The target is a DUF1651 domain-containing protein from Prochlorococcus, and the sequence used here may be just one domain of it.

Target sequence: MKRDGWLKEPSGVWVLRFRYDWESWDQNPKVLIDKGRMERNGIPLLKTRRRMRRNLAIQLWKDLLATGWRRINPQWE

The starting design is a 72-residue minibinder: MDEEASAVRAELEDFISKHLPREDRRFNRYMLRRIVRRYRQSGRPGGISREEFRRRAALLRRVLRILAYLSQ

Computed backbone of the complex, before any changes:
Amino acid sequence: MKRDGWLKEPSGVWVLRFRYDWESWDQNPKVLIDKGRMERNGIPLLKTRRRMRRNLAIQLWKDLLATGWRRINPQWE
Amino acid sequence: MDEEASAVRAELEDFISKHLPREDRRFNRYMLRRIVRRYRQSGRPGGISREEFRRRAALLRRVLRILAYLSQ
């Protein structure tokens, strides 16, 4: 199990970081989703951060892959 | 284009224009237009059936709703 997962929009403009919110693990497992915009320096700029129920985040991950988003190596904000 | 496909396209175009930030609109409009185009090409290489159109449109709808939420 990876600590986080990264997806990139096919246009190259947006990335999403999915990571478990381990502080929520024992009651209502959540996934933190960071939305970042790719900048000219190649490092994404964090624009928003949201939490999502684990099951909804898993479905979103699958849906994004099915629409053409692709896995990428970890990026930093 | 049949009534169902036209209604779905109109719904999703409206959602993109009203609820997504400007930076998200171009790619998502492109995705929508591609789904519609491939449905118009049904029976030709690269075309999709009505059932596949429904499946891809439903998928895009779910993704758009979540992208709007993530952008708040």

The site on the target spans a helix bearing Leu60, Asp63, Leu64, Ala66 and Thr67, strands that place hydrophobic Leu16, Ile33 and Met52 among basic Lys35, Arg37 and Arg50, and loops carrying Glu9, Pro10, Ser11 and Trp14. The binder meets it with its second and third helices and its C-terminal end. All structures here are computed, and every rise, fall or lack of change in binding is likewise a prediction, with nothing measured. Each step is made from, and compared with, the best design so far, called the baseline.

Step 1 combines Glu23Asp and Phe27Asn in the binder's second helix, for a large predicted gain. Glu23 rests against target Trp14; the shorter Asp23 keeps that contact and adds a backbone hydrogen bond to it and a salt bridge with target Arg37. Phe27 lies over target Glu9, Pro10 and Ser11, whereas Asn27 touches Glu9 and Ser11 and hydrogen-bonds to Glu9. Binder Val63 loses touch with target Leu64. Better polar pairing may explain the gain, though this step cannot apportion it between the replacements. Both enter the baseline.

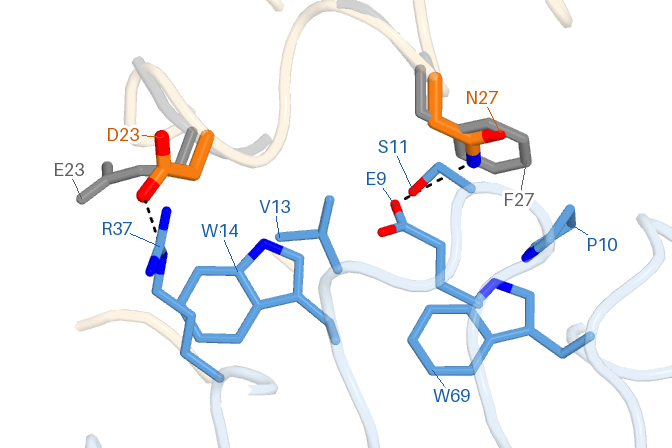
Glu23Asp and Phe27Asn near target Glu9, Pro10, Ser11, Trp14 and Arg37, with old side chains gray, new ones orange and target residues blue. Only one of the repeated predictions is pictured each time, with dashes for its possible hydrogen bonds; only those that persist from model to model count as bonds in the text.

In step 2, Asp24Glu sends computed binding sharply down. Asp24, also in the second helix, hydrogen-bonds to target Trp14 and pairs with target Lys35, though it sits near the like charge of target Glu9. Glu24 retains the salt bridge and still leans on Trp14, but its hydrogen bond to that residue disappears, as does the one from binder Asp23. Perhaps a longer side chain can hold this charge pairing only by disturbing the local fit.

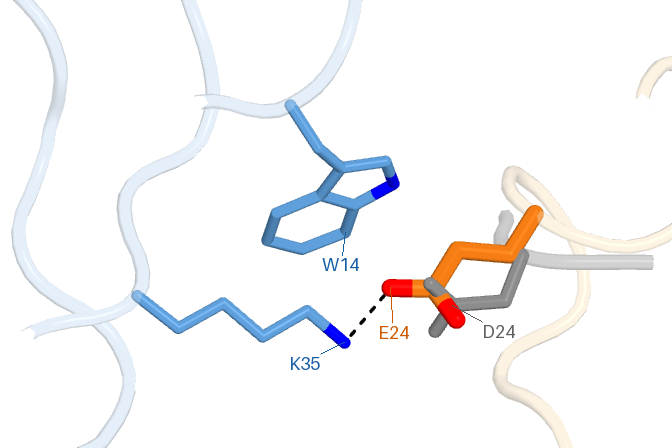
Asp24Glu beside target Trp14 and Lys35.

Step 3, Val63Lys in the third helix, brings a large predicted loss. Binder Val63 sits against target Asp63, and the variant cannot be placed reliably on the target. Although lysine might seem a match for that acid, a long charged chain probably fits poorly where a compact hydrophobic one meets the target helix.

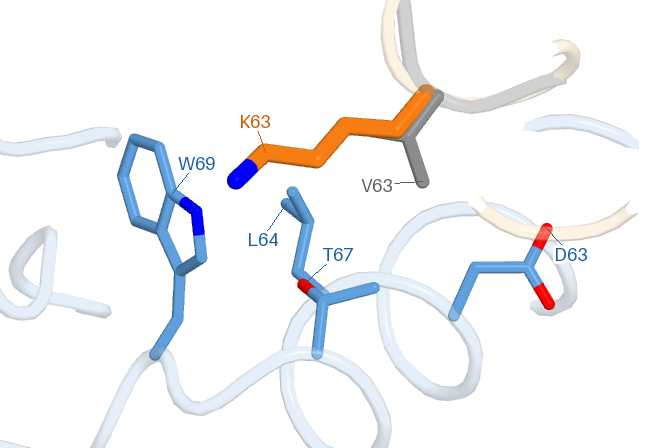
Val63Lys, laid onto the earlier design's pose, with target Asp63, Leu64, Thr67 and Trp69.

Step 4 pairs Asp23Asn with Leu59Met, and computed binding falls far below the baseline. Asparagine removes the charge that binder Asp23 offers target Arg37, while methionine replaces a third-helix leucine lying along target Asp63, Ala66 and Thr67. The modelled complex is too uncertain to show new contacts, and neither replacement can be blamed alone.

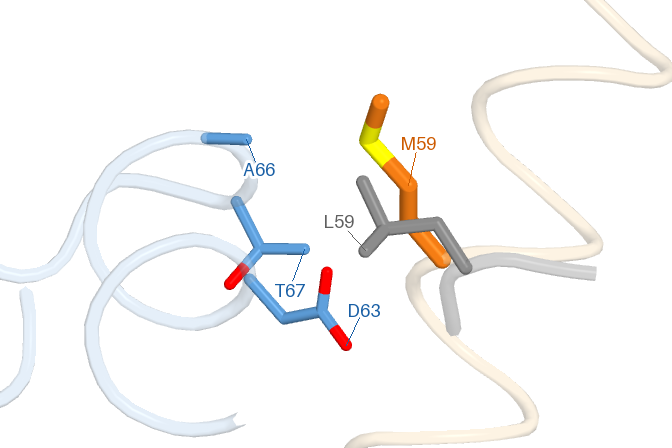
Leu59Met with target Asp63, Ala66 and Thr67.

Asp24Val and Arg62Leu, made together in step 5, produce a large predicted loss. In the baseline, binder Asp24 forms a salt bridge with target Lys35, and binder Arg62 with target Asp63. Neither hydrophobic replacement can pair charges this way, which may contribute, but no dependable arrangement emerges and their effects cannot be separated.

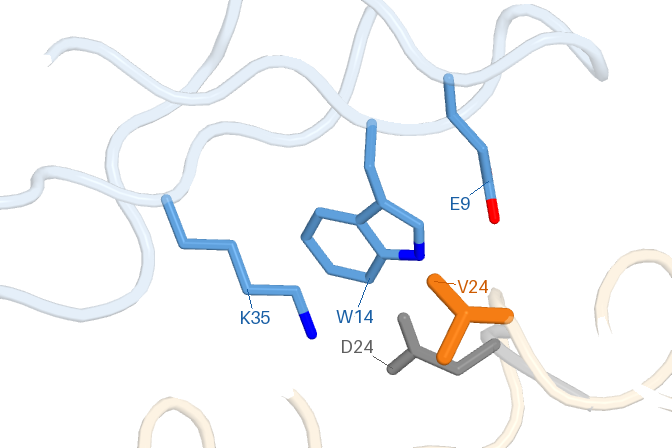
Asp24Val, superimposed on the earlier design's pose, near target Glu9, Trp14 and Lys35.

With Leu59Arg in step 6, computed binding goes up. Arginine covers the same target residues as leucine, Asp63, Ala66 and Thr67, and binder Val63 regains contact with target Leu64. Its long aliphatic stem can stand in for leucine, and its charge may suit the acidic Asp63, although no new salt bridge appears. Arg59 is carried forward.

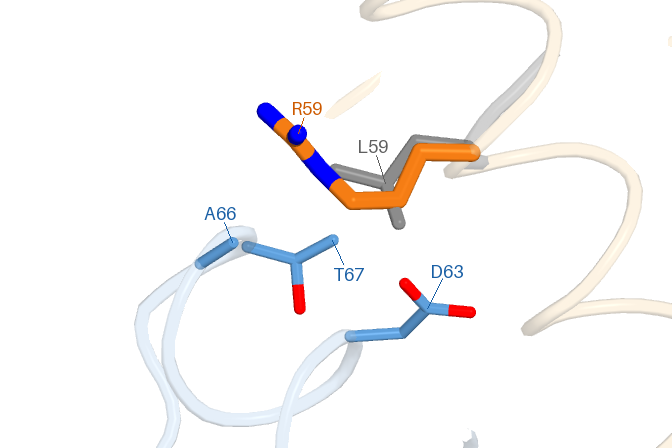
Leu59Arg alongside target Asp63, Ala66 and Thr67.

Step 7 makes Gln72Ile at the binder's C-terminus, a predicted loss. Gln72 has a backbone hydrogen bond to target Arg50, while isoleucine only grazes target Thr48 and Arg50. A branched hydrophobic residue may seat the chain end less well on this polar surface, so that even a backbone interaction suffers.

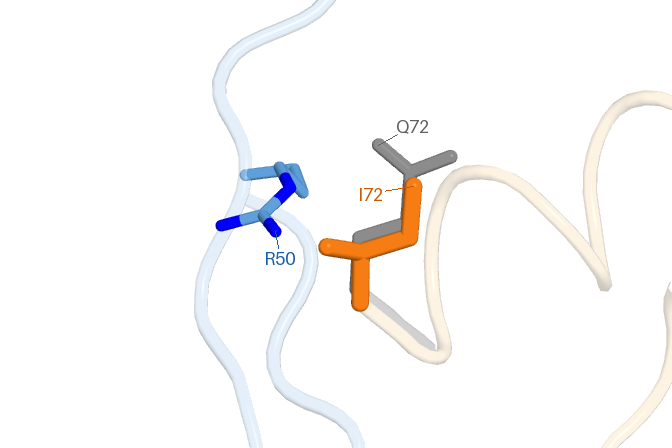
Gln72Ile next to target Arg50.

Tyr69Glu, in step 8, lowers computed binding. The third-helix tyrosine lies against target Arg50 and Met52, but glutamate hardly reaches Arg50 and forms no salt bridge. The broad ring appears to be worth more here than an opposite charge.

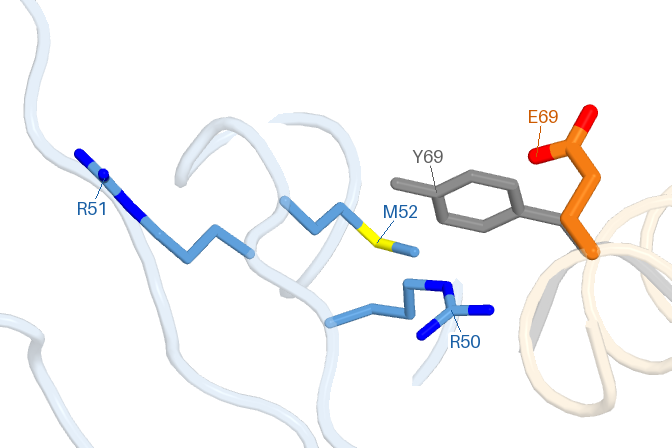
Tyr69Glu with target Arg50, Arg51 and Met52.

Step 9 introduces Asn27Lys and Arg59Met, and the predicted loss is large. In the baseline, binder Asn27 hydrogen-bonds to target Glu9 and the backbone of target Ser11, while binder Arg59 rests on the target helix. The variant has no trustworthy placement, so contacts cannot say whether the lysine, the methionine or both are responsible.

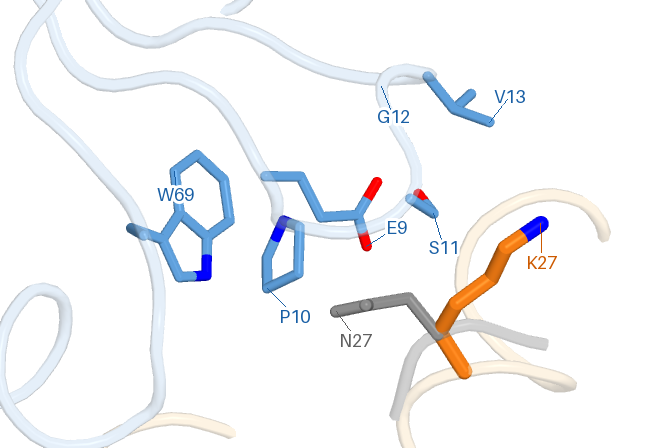
Asn27Lys by the target loop from Glu9 to Val13 and target Trp69.

In step 10, Ile66Ala in the third helix yields a predicted gain. Both side chains touch target Leu60, so the contacts do not explain the difference. One possibility is that less bulk lets the helix settle more comfortably against the target. Ala66 joins the baseline.

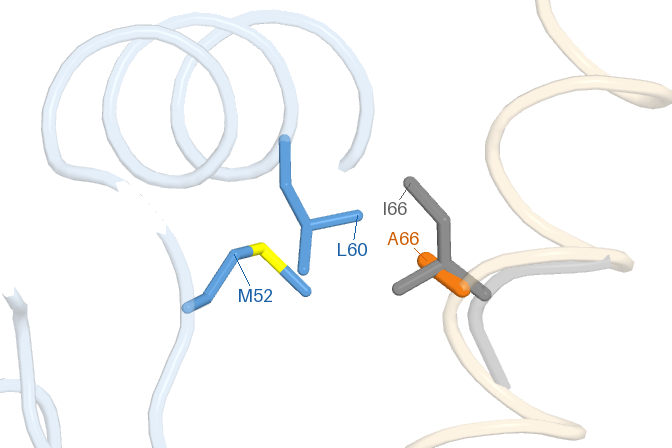
Ile66Ala near target Met52 and Leu60.

Step 11, Asp23Glu, leaves computed binding about level, and the baseline keeps aspartate. Glutamate stays against target Trp14 but gives up the salt bridge with target Arg37, which therefore seems dispensable here. This hints that Phe27Asn mattered more in step 1, although the surrounding sequence has since changed.

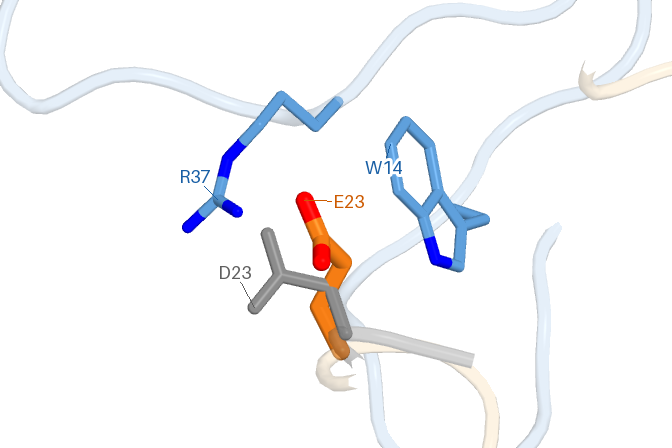
Asp23Glu beside target Trp14 and Arg37.

Step 12 joins Asp24Phe to Tyr30Arg, and computed binding drops steeply. Phe24 merely brushes target Lys35, without aspartate's salt bridge or its hold on target Trp14. Binder position 30 makes no consistent contact before or after. Elsewhere, binder Asp23 parts from target Trp14 and Arg37, and binder Asn27 stops resting on target Glu9, while binder Asn28, Arg34 and Leu67 pick up target Trp14, Glu9 and Trp69, respectively. The pattern suggests a shifted second helix, perhaps pushed by the bulky ring, though neither replacement is tested alone.

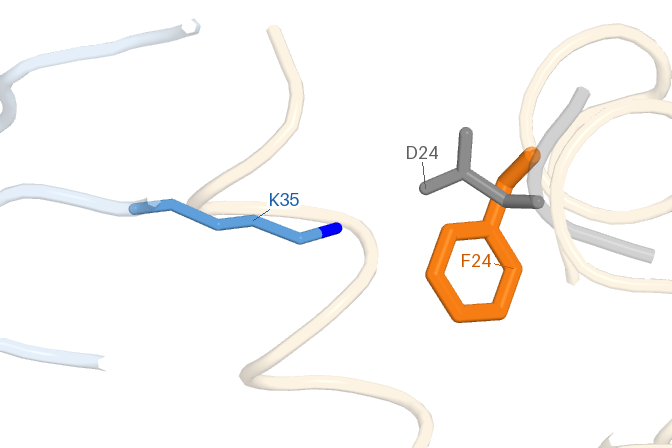
Asp24Phe and target Lys35, with the old binder laid onto the new pose.

Ser71Gln gives a predicted loss in step 13. Serine, at the end of the third helix, hydrogen-bonds to target Lys35, whereas glutamine makes only glancing contact with target Lys35 and Thr48. Both are polar, so the likely difficulty is glutamine's extra length.

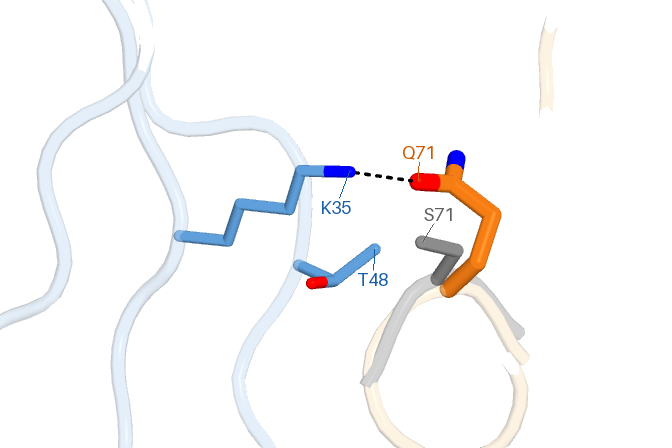
Ser71Gln with target Lys35 and Thr48.

Step 14 is Asn27Tyr, with essentially no predicted change, so asparagine stays. Tyrosine gives up the hydrogen bond to target Glu9, lies against target Glu9 and Pro10, and hydrogen-bonds to the backbone of target Thr67. A ring is thus tolerated here. What asparagine and tyrosine share, and the original phenylalanine lacks, is a hydrogen-bonding side chain, which may be the useful feature.

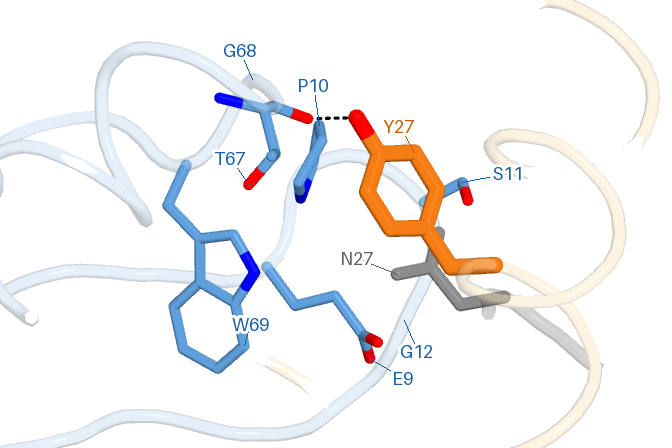
Asn27Tyr among target Glu9, Pro10, Ser11, Thr67 and Trp69.

After Ala66Gly in step 15, computed binding holds about steady, and alanine is retained. Contact with target Leu60 becomes marginal, while binder Leu67 comes to rest on target Trp69. Together with step 10, this suggests that smallness at binder position 66 matters more than close contact with Leu60.

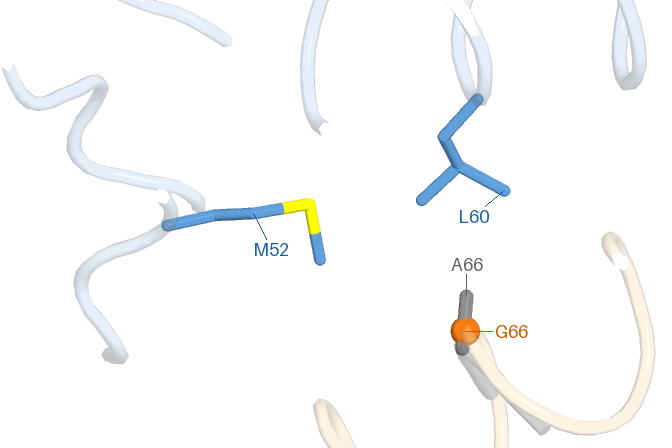
Ala66Gly near target Met52 and Leu60.

Step 16, Asp24Met, is predicted to be roughly neutral, and the baseline stands. Methionine trades aspartate's hydrogen bond and salt bridge for packing against the same target residues, Trp14 and Lys35. Binder Asp23 gains a hydrogen bond to Trp14 and binder Leu67 meets target Trp69, while binder Asn27 no longer lies against target Glu9. Charge at position 24 is therefore not essential in these predictions; a flexible, unbranched, neutral chain seems able to compensate for its absence.

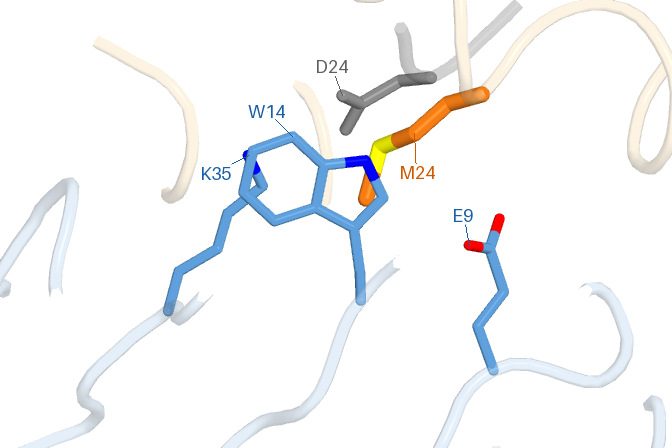
Asp24Met with target Glu9, Trp14 and Lys35.

The best design of the series is the baseline from step 10, carrying Glu23Asp, Phe27Asn, Leu59Arg and Ile66Ala. Its computed binding ranks far above that of the start, and its interface is modelled with confidence.

Final sequence: MDEEASAVRAELEDFISKHLPRDDRRNNRYMLRRIVRRYRQSGRPGGISREEFRRRAARLRRVLRALAYLSQ

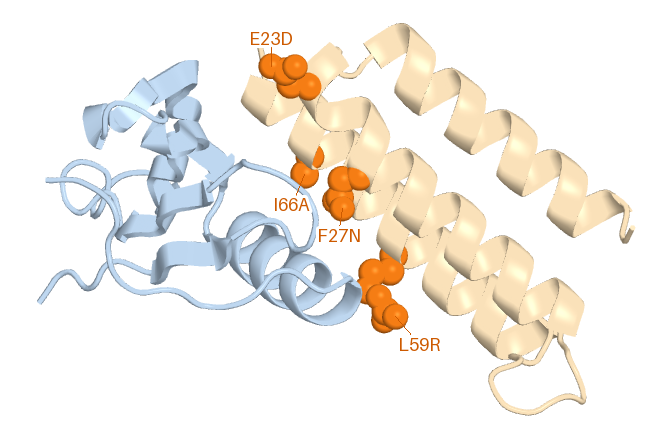
The whole final complex, with the target pale blue, the binder pale orange and the side chains that differ from the start as orange spheres.

The predictions favor a binder whose second helix fits closely around target Trp14, Lys35 and the Glu9 loop. Binder position 23 accepts aspartate or glutamate, and position 27 does well with hydrogen-bonding asparagine or tyrosine. Position 24 takes aspartate or methionine; glutamate is strongly disfavored there, and valine and phenylalanine appear only in poorly ranked double replacements.

Against the target helix, they favor arginine at binder position 59, compact hydrophobic valine at 63 and a small alanine or glycine at 66, with binder Arg62 paired to target Asp63. Over the target strands, they favor the ring of binder Tyr69, short polar Ser71 and polar Gln72, while binder Leu70, never varied, covers target Leu16, Ile33 and Arg50. They argue against lysine at binder position 63, isoleucine's bulk at 66, glutamate at 69, a longer glutamine at 71 and isoleucine at 72. Across this site, an opposite charge nearby is not enough to recommend a side chain: its size and shape also have to fit.